# An antibody Fv against an archaeal DUF59 domain-containing protein

The starting design was an antibody Fv seated mainly against the loops of a DUF59 domain-containing protein from a Candidatus Bathyarchaeota archaeon. All structures and changes in binding described here were computed, not measured.

Target: MFLQTRWFEAYRQEYMRPEKNMRGGEESMSMEYDVLSKAREAASGVVDPEIGLTLGELNLIKDVRREDDSIVVEFIATTPFCPLGEVLALMVRDAVKEAVKGEKVLVYIRKHLNEEGINERVNRDQ

Starting Fv: VH: EVKLVESGGGLVQPGGSLRLACATSGFDFDSYVMSWVRQPPGKALEWLGFILSSSSGSTTEYSASVKGRFTISRDNSQSSLYLQMNTLRAEDSATYYCARFDVDVGYELKYWGQGTLVTVSA VL: DIVMTQSPSSLAVSAGEKVTMNCKSSQSFYFKFYKKYDLAWYQQKPGQSPKLLIYWASTRASGVPDRFTGSGSGTDFALTISSVQAEDLAVYYCKQKYSLITFGGGTKLEIK

Folding the sequences together gives this model.
Amino acid sequence: MFLQTRWFEAYRQEYMRPEKNMRGGEESMSMEYDVLSKAREAASGVVDPEIGLTLGELNLIKDVRREDDSIVVEFIATTPFCPLGEVLALMVRDAVKEAVKGEKVLVYIRKHLNEEGINERVNRDQ
Amino acid sequence: EVKLVESGGGLVQPGGSLRLACATSGFDFDSYVMSWVRQPPGKALEWLGFILSSSSGSTTEYSASVKGRFTISRDNSQSSLYLQMNTLRAEDSATYYCARFDVDVGYELKYWGQGTLVTVSA
Amino acid sequence: DIVMTQSPSSLAVSAGEKVTMNCKSSQSFYFKFYKKYDLAWYQQKPGQSPKLLIYWASTRASGVPDRFTGSGSGTDFALTISSVQAEDLAVYYCKQKYSLITFGGGTKLEIK
């Protein structure tokens, strides 16, 4: 299968569509959709320097969502032992923060041996 | 004070099953990645698999030699690691070790238990 | 799978001698951006569990004596003991974890 098909499937699974026909709050739902879409594009554009492909091309962006006042991005490590796991998480955080200025951003690496340590350091108040 | 103690080894028939346990103490078990490694008598060490921490969903990975026959699990309330071994074969006879990965030594196996012997024989 | 081949399979030396044992991998596992080899050395004394000596090919774990040195690059790695002590009687294993985890066959060191 082509990367475009995997890319679309990943977005579809991780993104909720607003029910515009059922609600009166169309503008606020549209703005939230735009913010989450920008966050997902930024995270997906981060390049893994060992592989030379983006996290989007590798289908490693697990989820992008709003939780309380924060935008949360979850991505999957390419290997449990990746020595660049923290570097990648910081690259994702910085890319998303730049794309959605003014939003609080939390980034979580998953399936990594040092997931807890990395996530704590990456999300520490900066 | 980190301690790992394996148990559950013994004599078992080919085709049988056995469940090994690794009781741990002296650290926050929930936060660590754990592994099983075996060693047939007089032979080299062989990695069997690992299980990630609870925050990582306790995801497992296995070597090709045991995938589909062995299952690694953890019970964080008892600070214990388990190895369920099914469809045992003579070549599964070995001393079985549990071990803990540590980030401060390049994600290597820093702490090991004493091992428990499994003998698969008719 | 990456195959790790150790040589020699055994050797015997007198206390105080220098020894070098070798570990060769079937393929390279260099993290090119991180500039590290994910190779470790473990020591297993008779009747004991393995003990980590070296990680990242050349970094000694805490408490490991200075006489132990890891080296190498590409697919060729070595563990050197500069002046062998009686307590160094053991089997030494190299291990990679770049692609799953595999140990070498071991090198048995005996002290005459």

Numbering is sequential along each chain, and antibody residues are marked heavy or light. Target Phe81 lay among heavy Phe50, Phe101 and Tyr107 and light Lys97 and Ile101. On one side, light CDR1 hydrogen-bonded through its backbone to target Glu50 and laid aromatic rings against target Pro49, Pro83 and Leu84. On the other, the heavy chain met the target from Lys111 to Glu116. Each variant was built on, and compared with, the best design so far, called the parent.

## Light Lys32Asn

Light Lys32Asn was predicted to be deleterious. The lysine had packed against target Glu50 and bonded to it through the backbone. Asparagine could in principle keep that bond, but the variant could not be placed reliably, leaving the cause uncertain.

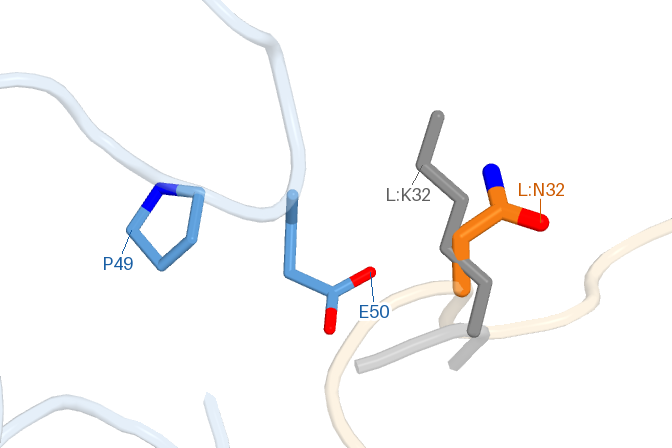
Light Lys32Asn near target Pro49 and Glu50, with the old side chain gray, the new one orange and target residues blue. Here and below, any dashes link polar atoms that lie close in one sampled model; the text follows the consensus of the predictions, so the two can differ.

## Heavy Ser55Asp and light Phe33Leu

The calculation disfavored heavy Ser55Asp with light Phe33Leu. The serine had grazed target Arg110, Glu115 and Glu116, while the phenylalanine had covered target Pro49, Glu50 and Leu84. No dependable arrangement emerged, so charge repulsion from the glutamates and loss of the ring both remained possible explanations.

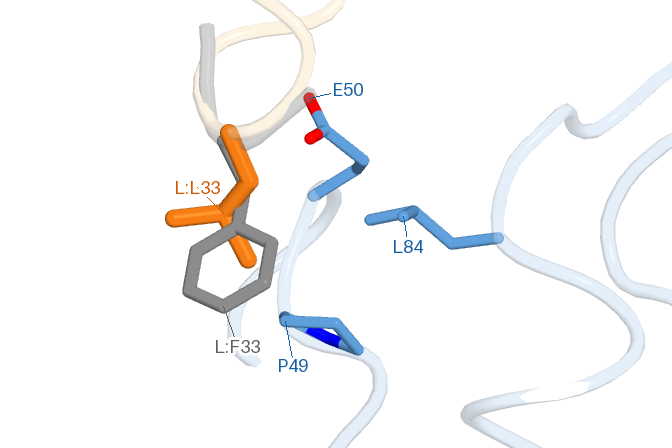
Light Phe33Leu beside target Pro49, Glu50 and Leu84.

## Light Asp38Gly

Light Asp38Gly was expected to hurt binding. The aspartate had only brushed target Phe81, too little to explain why the variant's placement became uncertain. Glycine may have loosened the base of light CDR1.

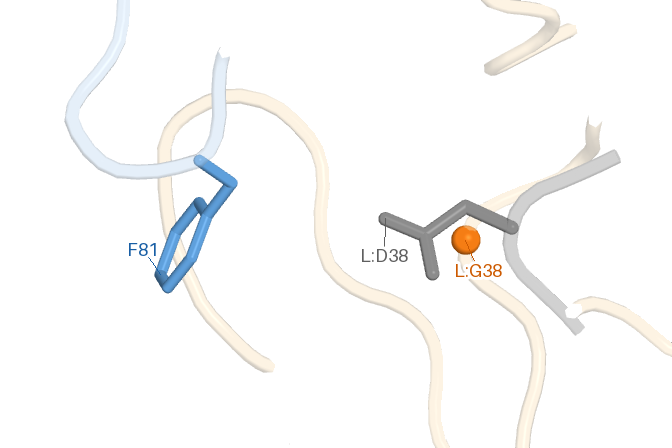
Light Asp38Gly near target Phe81.

## Light Phe31Ser

With light Phe31Ser, the Fv was predicted to bind more weakly. The ring had rested on target Glu50 and Pro83, and no convincing complex was found without it. A small polar serine probably could not supply the same packing surface.

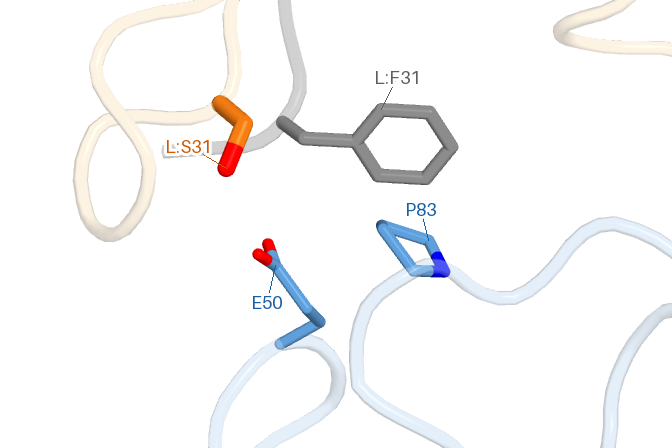
Light Phe31Ser, laid onto the parent's pose, with target Glu50 and Pro83.

## Heavy Ser56Gln

Heavy Ser56Gln was predicted to be strongly beneficial, and this variant replaced the starting design as the parent. Serine had hydrogen-bonded to target Glu115. Glutamine kept that bond, packed against the glutamate and bonded to the backbone of target His112, while its own backbone bonded to target Lys111. The longer amide side chain apparently reached polar groups that serine could not.

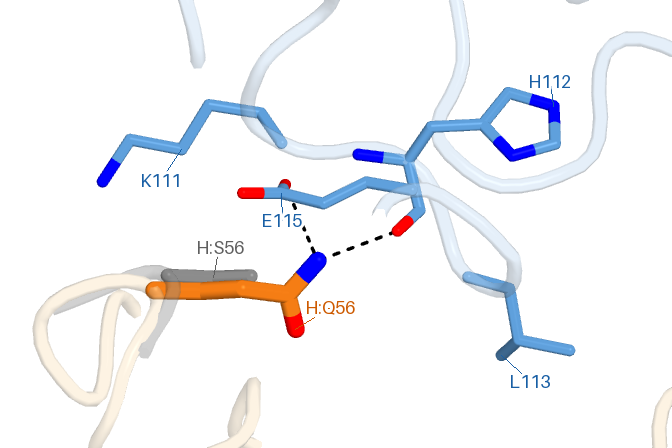
Heavy Ser56Gln with target Lys111, His112, Leu113 and Glu115, the old binder laid onto the new pose.

## Heavy Tyr107Ser, light Lys32Leu and light Phe33Trp

Together, heavy Tyr107Ser, light Lys32Leu and light Phe33Trp were predicted to be damaging. The tyrosine had spanned target Phe81, His112 and Leu113, whereas serine reached only Leu113. Both light positions kept their backbone bonds to target Glu50, and tryptophan added contact with target Leu84. The lost tyrosine ring was thus the likeliest cause, although that substitution was never tried alone.

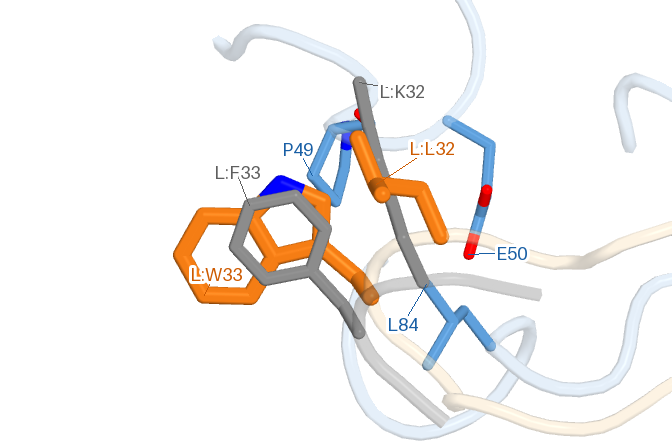
Light Phe33Trp and Lys32Leu beside target Pro49, Glu50 and Leu84.

## Light Phe31Tyr, Phe33Tyr and Leu100Gly

The variant carrying light Phe31Tyr, Phe33Tyr and Leu100Gly was predicted to bind more tightly and became the parent. Light Tyr31 still lay against target Glu50 and Pro83. Light Tyr33 retained its contact with target Pro49 and its backbone bond to Glu50, and now also packed against that glutamate. Glycine gave up most of the leucine's contact with target Arg6 and Trp7. Polar-tipped rings may have suited a site mixing proline with an acid, but the gain could not be assigned to any one substitution.

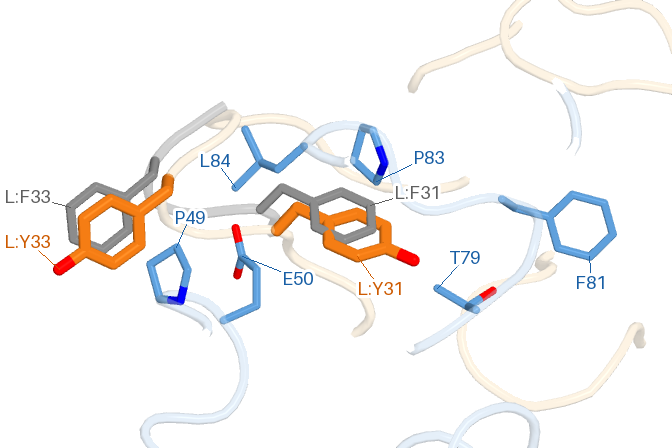
Light Phe33Tyr and Phe31Tyr with target Pro49, Glu50, Pro83, Leu84 and neighboring residues.

## Light Tyr34Glu

Light Tyr34Glu was strongly disfavored by the calculation. Tyrosine had covered target Pro83 and Leu84 while its backbone bonded to Glu50; the variant had no well-defined position on the target. A carboxylate was presumably a poor match for a nonpolar patch bordered by another acid.

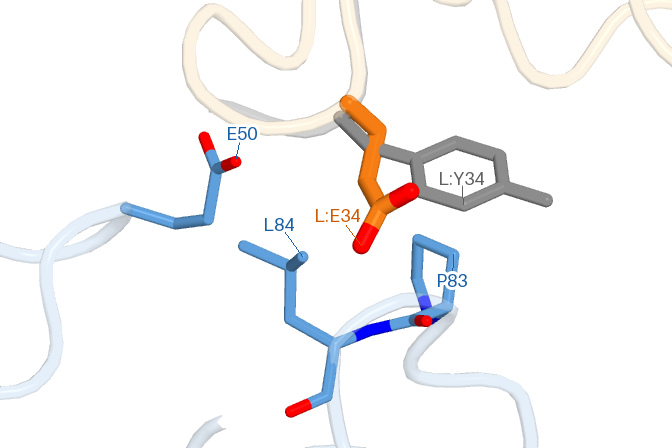
Light Tyr34Glu, laid onto the parent's pose, with target Glu50, Pro83 and Leu84.

## Light Trp56Glu

Light Trp56Glu was predicted to be highly deleterious. This light CDR2 tryptophan had leaned on target Pro83, whereas glutamate made no lasting contact. Proline packs well against aromatic faces, an interaction that a flexible charged side chain was unlikely to replace.

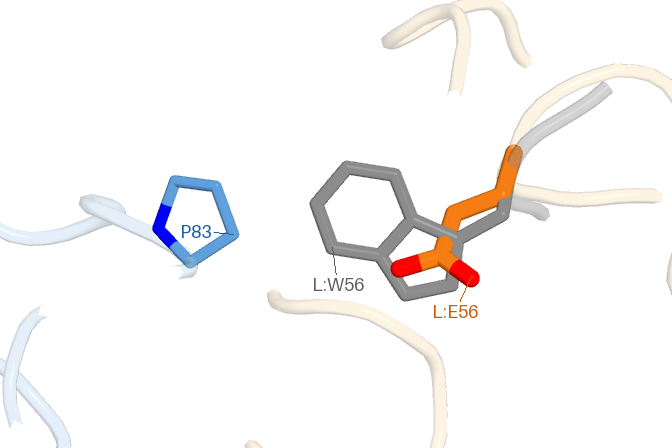
Light Trp56Glu beside target Pro83.

## Light Tyr34Asp and Gly100Ile

Combining light Tyr34Asp with Gly100Ile was expected to hurt greatly. The complex could not be modelled with confidence. An acid again replaced the ring over target Pro83 and Leu84, which plausibly accounted for the loss, though isoleucine near target Arg6 and Trp7 may have contributed.

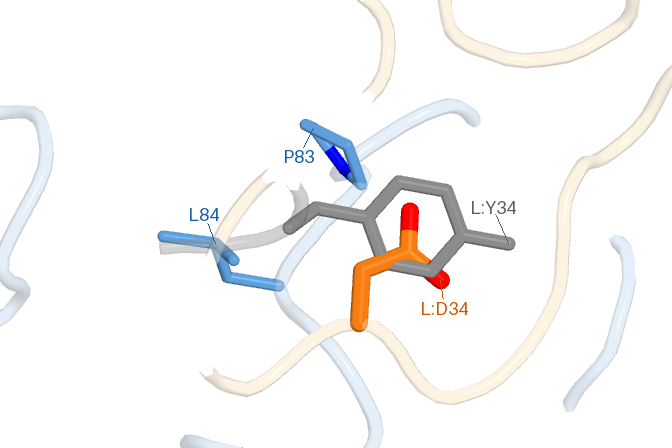
Light Tyr34Asp with target Pro83 and Leu84.

## Light Tyr34Phe, Lys97Ile and Gly100Leu

Weaker binding was predicted for light Tyr34Phe, Lys97Ile and Gly100Leu. Phenylalanine preserved the tyrosine's contacts, and leucine restored packing against target Arg6 and Trp7. Isoleucine stayed on target Phe81 but lacked the lysine's backbone bond to Trp7, which now bonded to the backbone of light Tyr98. Heavy Glu61 also lost its salt bridge to target Arg6. These rearrangements may have been costly, but so might the missing tyrosine hydroxyl.

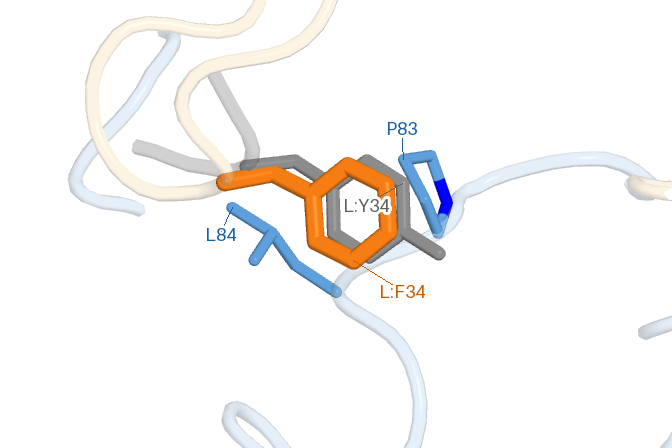
Light Tyr34Phe with target Pro83 and Leu84.

## Heavy Gln56Ser, light Tyr31Leu and light Ser99Gly

Heavy Gln56Ser with light Tyr31Leu and Ser99Gly was predicted to be severely damaging. It removed the glutamine bonded to target His112 and Glu115, the ring on target Glu50 and Pro83, and a serine bonded to the target backbone at Gln4 and Arg6. No trustworthy pose remained. Reversing the earlier gain at heavy position 56 probably explained at least part of the decline.

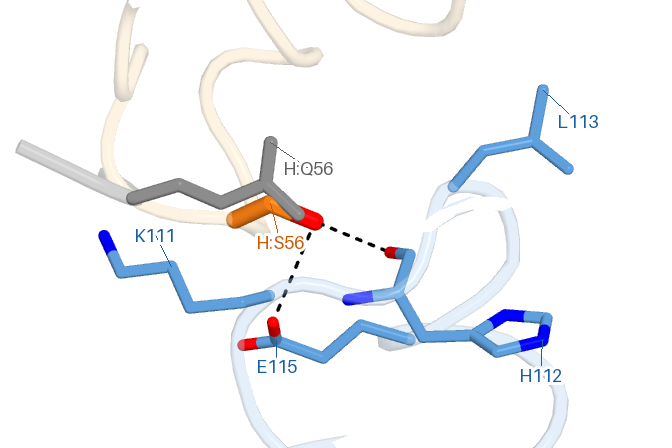
Heavy Gln56Ser with target Lys111, His112, Leu113 and Glu115.

## Heavy Gly57Asp and light Ser99Asn

Heavy Gly57Asp with light Ser99Asn was favored by the calculation, and both were carried forward. Heavy position 57 made no persistent contact before or after. Asparagine exchanged the serine's hydrogen bonds and its contact with target Thr5 for packing against target Gln4. Elsewhere, target Arg6 lost its salt bridge to heavy Glu61 and its bond to the heavy Tyr62 backbone, while target Phe8 settled against heavy Phe50, Leu52 and Thr59. Covering that ring may have outweighed the polar losses, though which substitution brought this about was unclear.

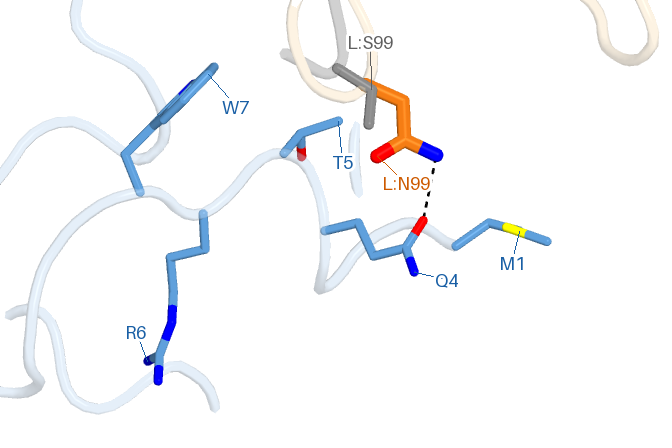
Light Ser99Asn with target Met1, Gln4, Thr5, Arg6 and Trp7.

## Light Tyr34Ile, Asn99Lys and Gly100Asn

Light Tyr34Ile, Asn99Lys and Gly100Asn were jointly predicted to be deleterious. Isoleucine still touched target Pro83 and Leu84 but lost the backbone bond to Glu50, and neither new light CDR3 residue engaged the target steadily. The Fv shifted, bringing heavy Leu52 onto target Pro80, heavy Tyr107 onto target Asn114 and light Tyr98 into a hydrogen bond with target Glu50. These gains apparently fell short, as heavy Trp47 and Phe50 lost target Trp7, and heavy Phe50 also lost target Phe8.

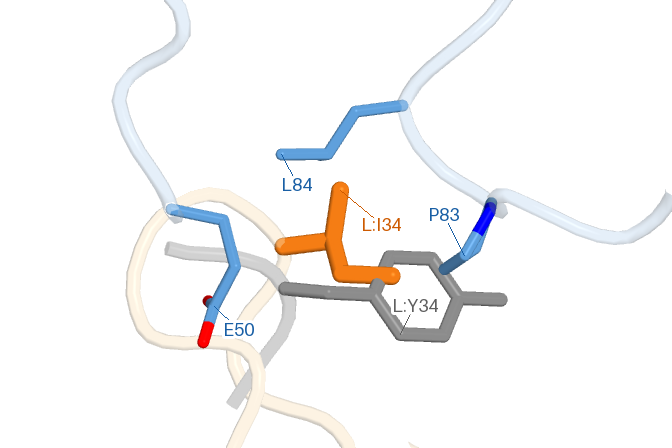
Light Tyr34Ile with target Glu50, Pro83 and Leu84.

## Heavy Phe101Met and light Asn99Glu

With heavy Phe101Met and light Asn99Glu, the Fv was predicted to bind far more weakly. The phenylalanine had bridged target Phe81 and Leu113, but methionine kept only Phe81. Glutamate touched target Phe2 in place of Gln4. Losing a rigid central ring was a plausible cause, although the two effects were not separated.

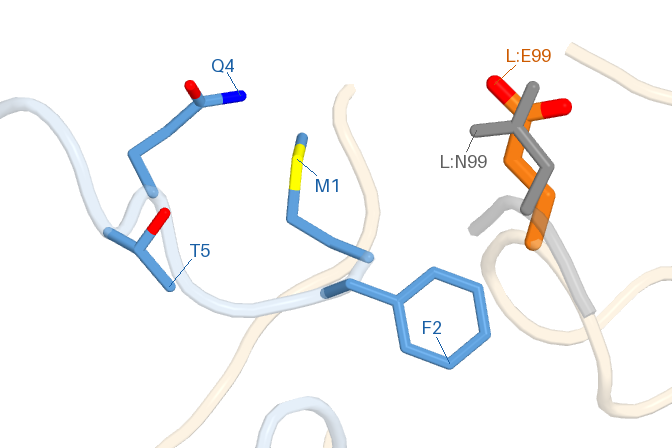
Light Asn99Glu with target Met1, Phe2, Gln4 and Thr5.

## The resulting design and the target's preferences

The best design carried heavy Ser56Gln and Gly57Asp with light Phe31Tyr, Phe33Tyr, Ser99Asn and Leu100Gly. It was predicted to bind far more tightly than the starting Fv, through a confidently modelled interface.

Final Fv: VH: EVKLVESGGGLVQPGGSLRLACATSGFDFDSYVMSWVRQPPGKALEWLGFILSSSQDSTTEYSASVKGRFTISRDNSQSSLYLQMNTLRAEDSATYYCARFDVDVGYELKYWGQGTLVTVSA VL: DIVMTQSPSSLAVSAGEKVTMNCKSSQSFYYKYYKKYDLAWYQQKPGQSPKLLIYWASTRASGVPDRFTGSGSGTDFALTISSVQAEDLAVYYCKQKYNGITFGGGTKLEIK

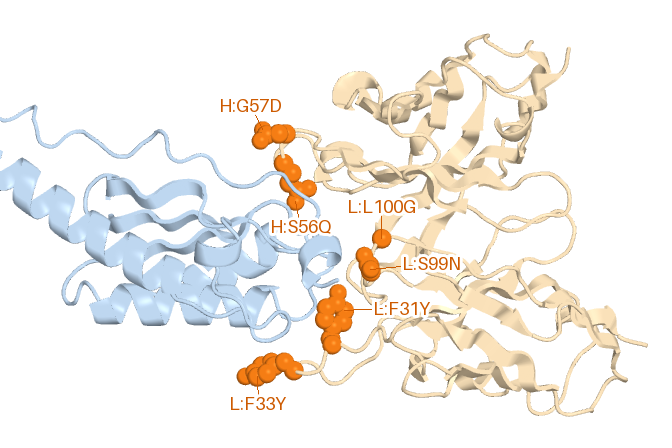
The final complex, with the target pale blue, the Fv pale orange and side chains that differ from the start as orange spheres.

The predictions favored a largely aromatic binding surface. Heavy Phe50, Phe101 and Tyr107 surrounded target Phe81, the latter two also reaching target Leu113, while heavy Trp47 and Phe50 helped cover the target's Trp7 and Phe8 segment. Light Tyr31, Tyr33, Tyr34 and Trp56 covered target Pro49, Pro83 and Leu84, with the backbone of light positions 32 to 34 holding target Glu50. The clearest individual gain was polar: glutamine at heavy position 56, long enough to bond to both target Glu115 and the His112 backbone. The other retained substitutions were supported only in combination.

Among single substitutions, the predictions weighed most heavily against an acid at light position 34 or 56, and also against serine at light 31, asparagine at light 32 and glycine at light 38. Less directly, they argued against giving up the rings at heavy positions 101 and 107.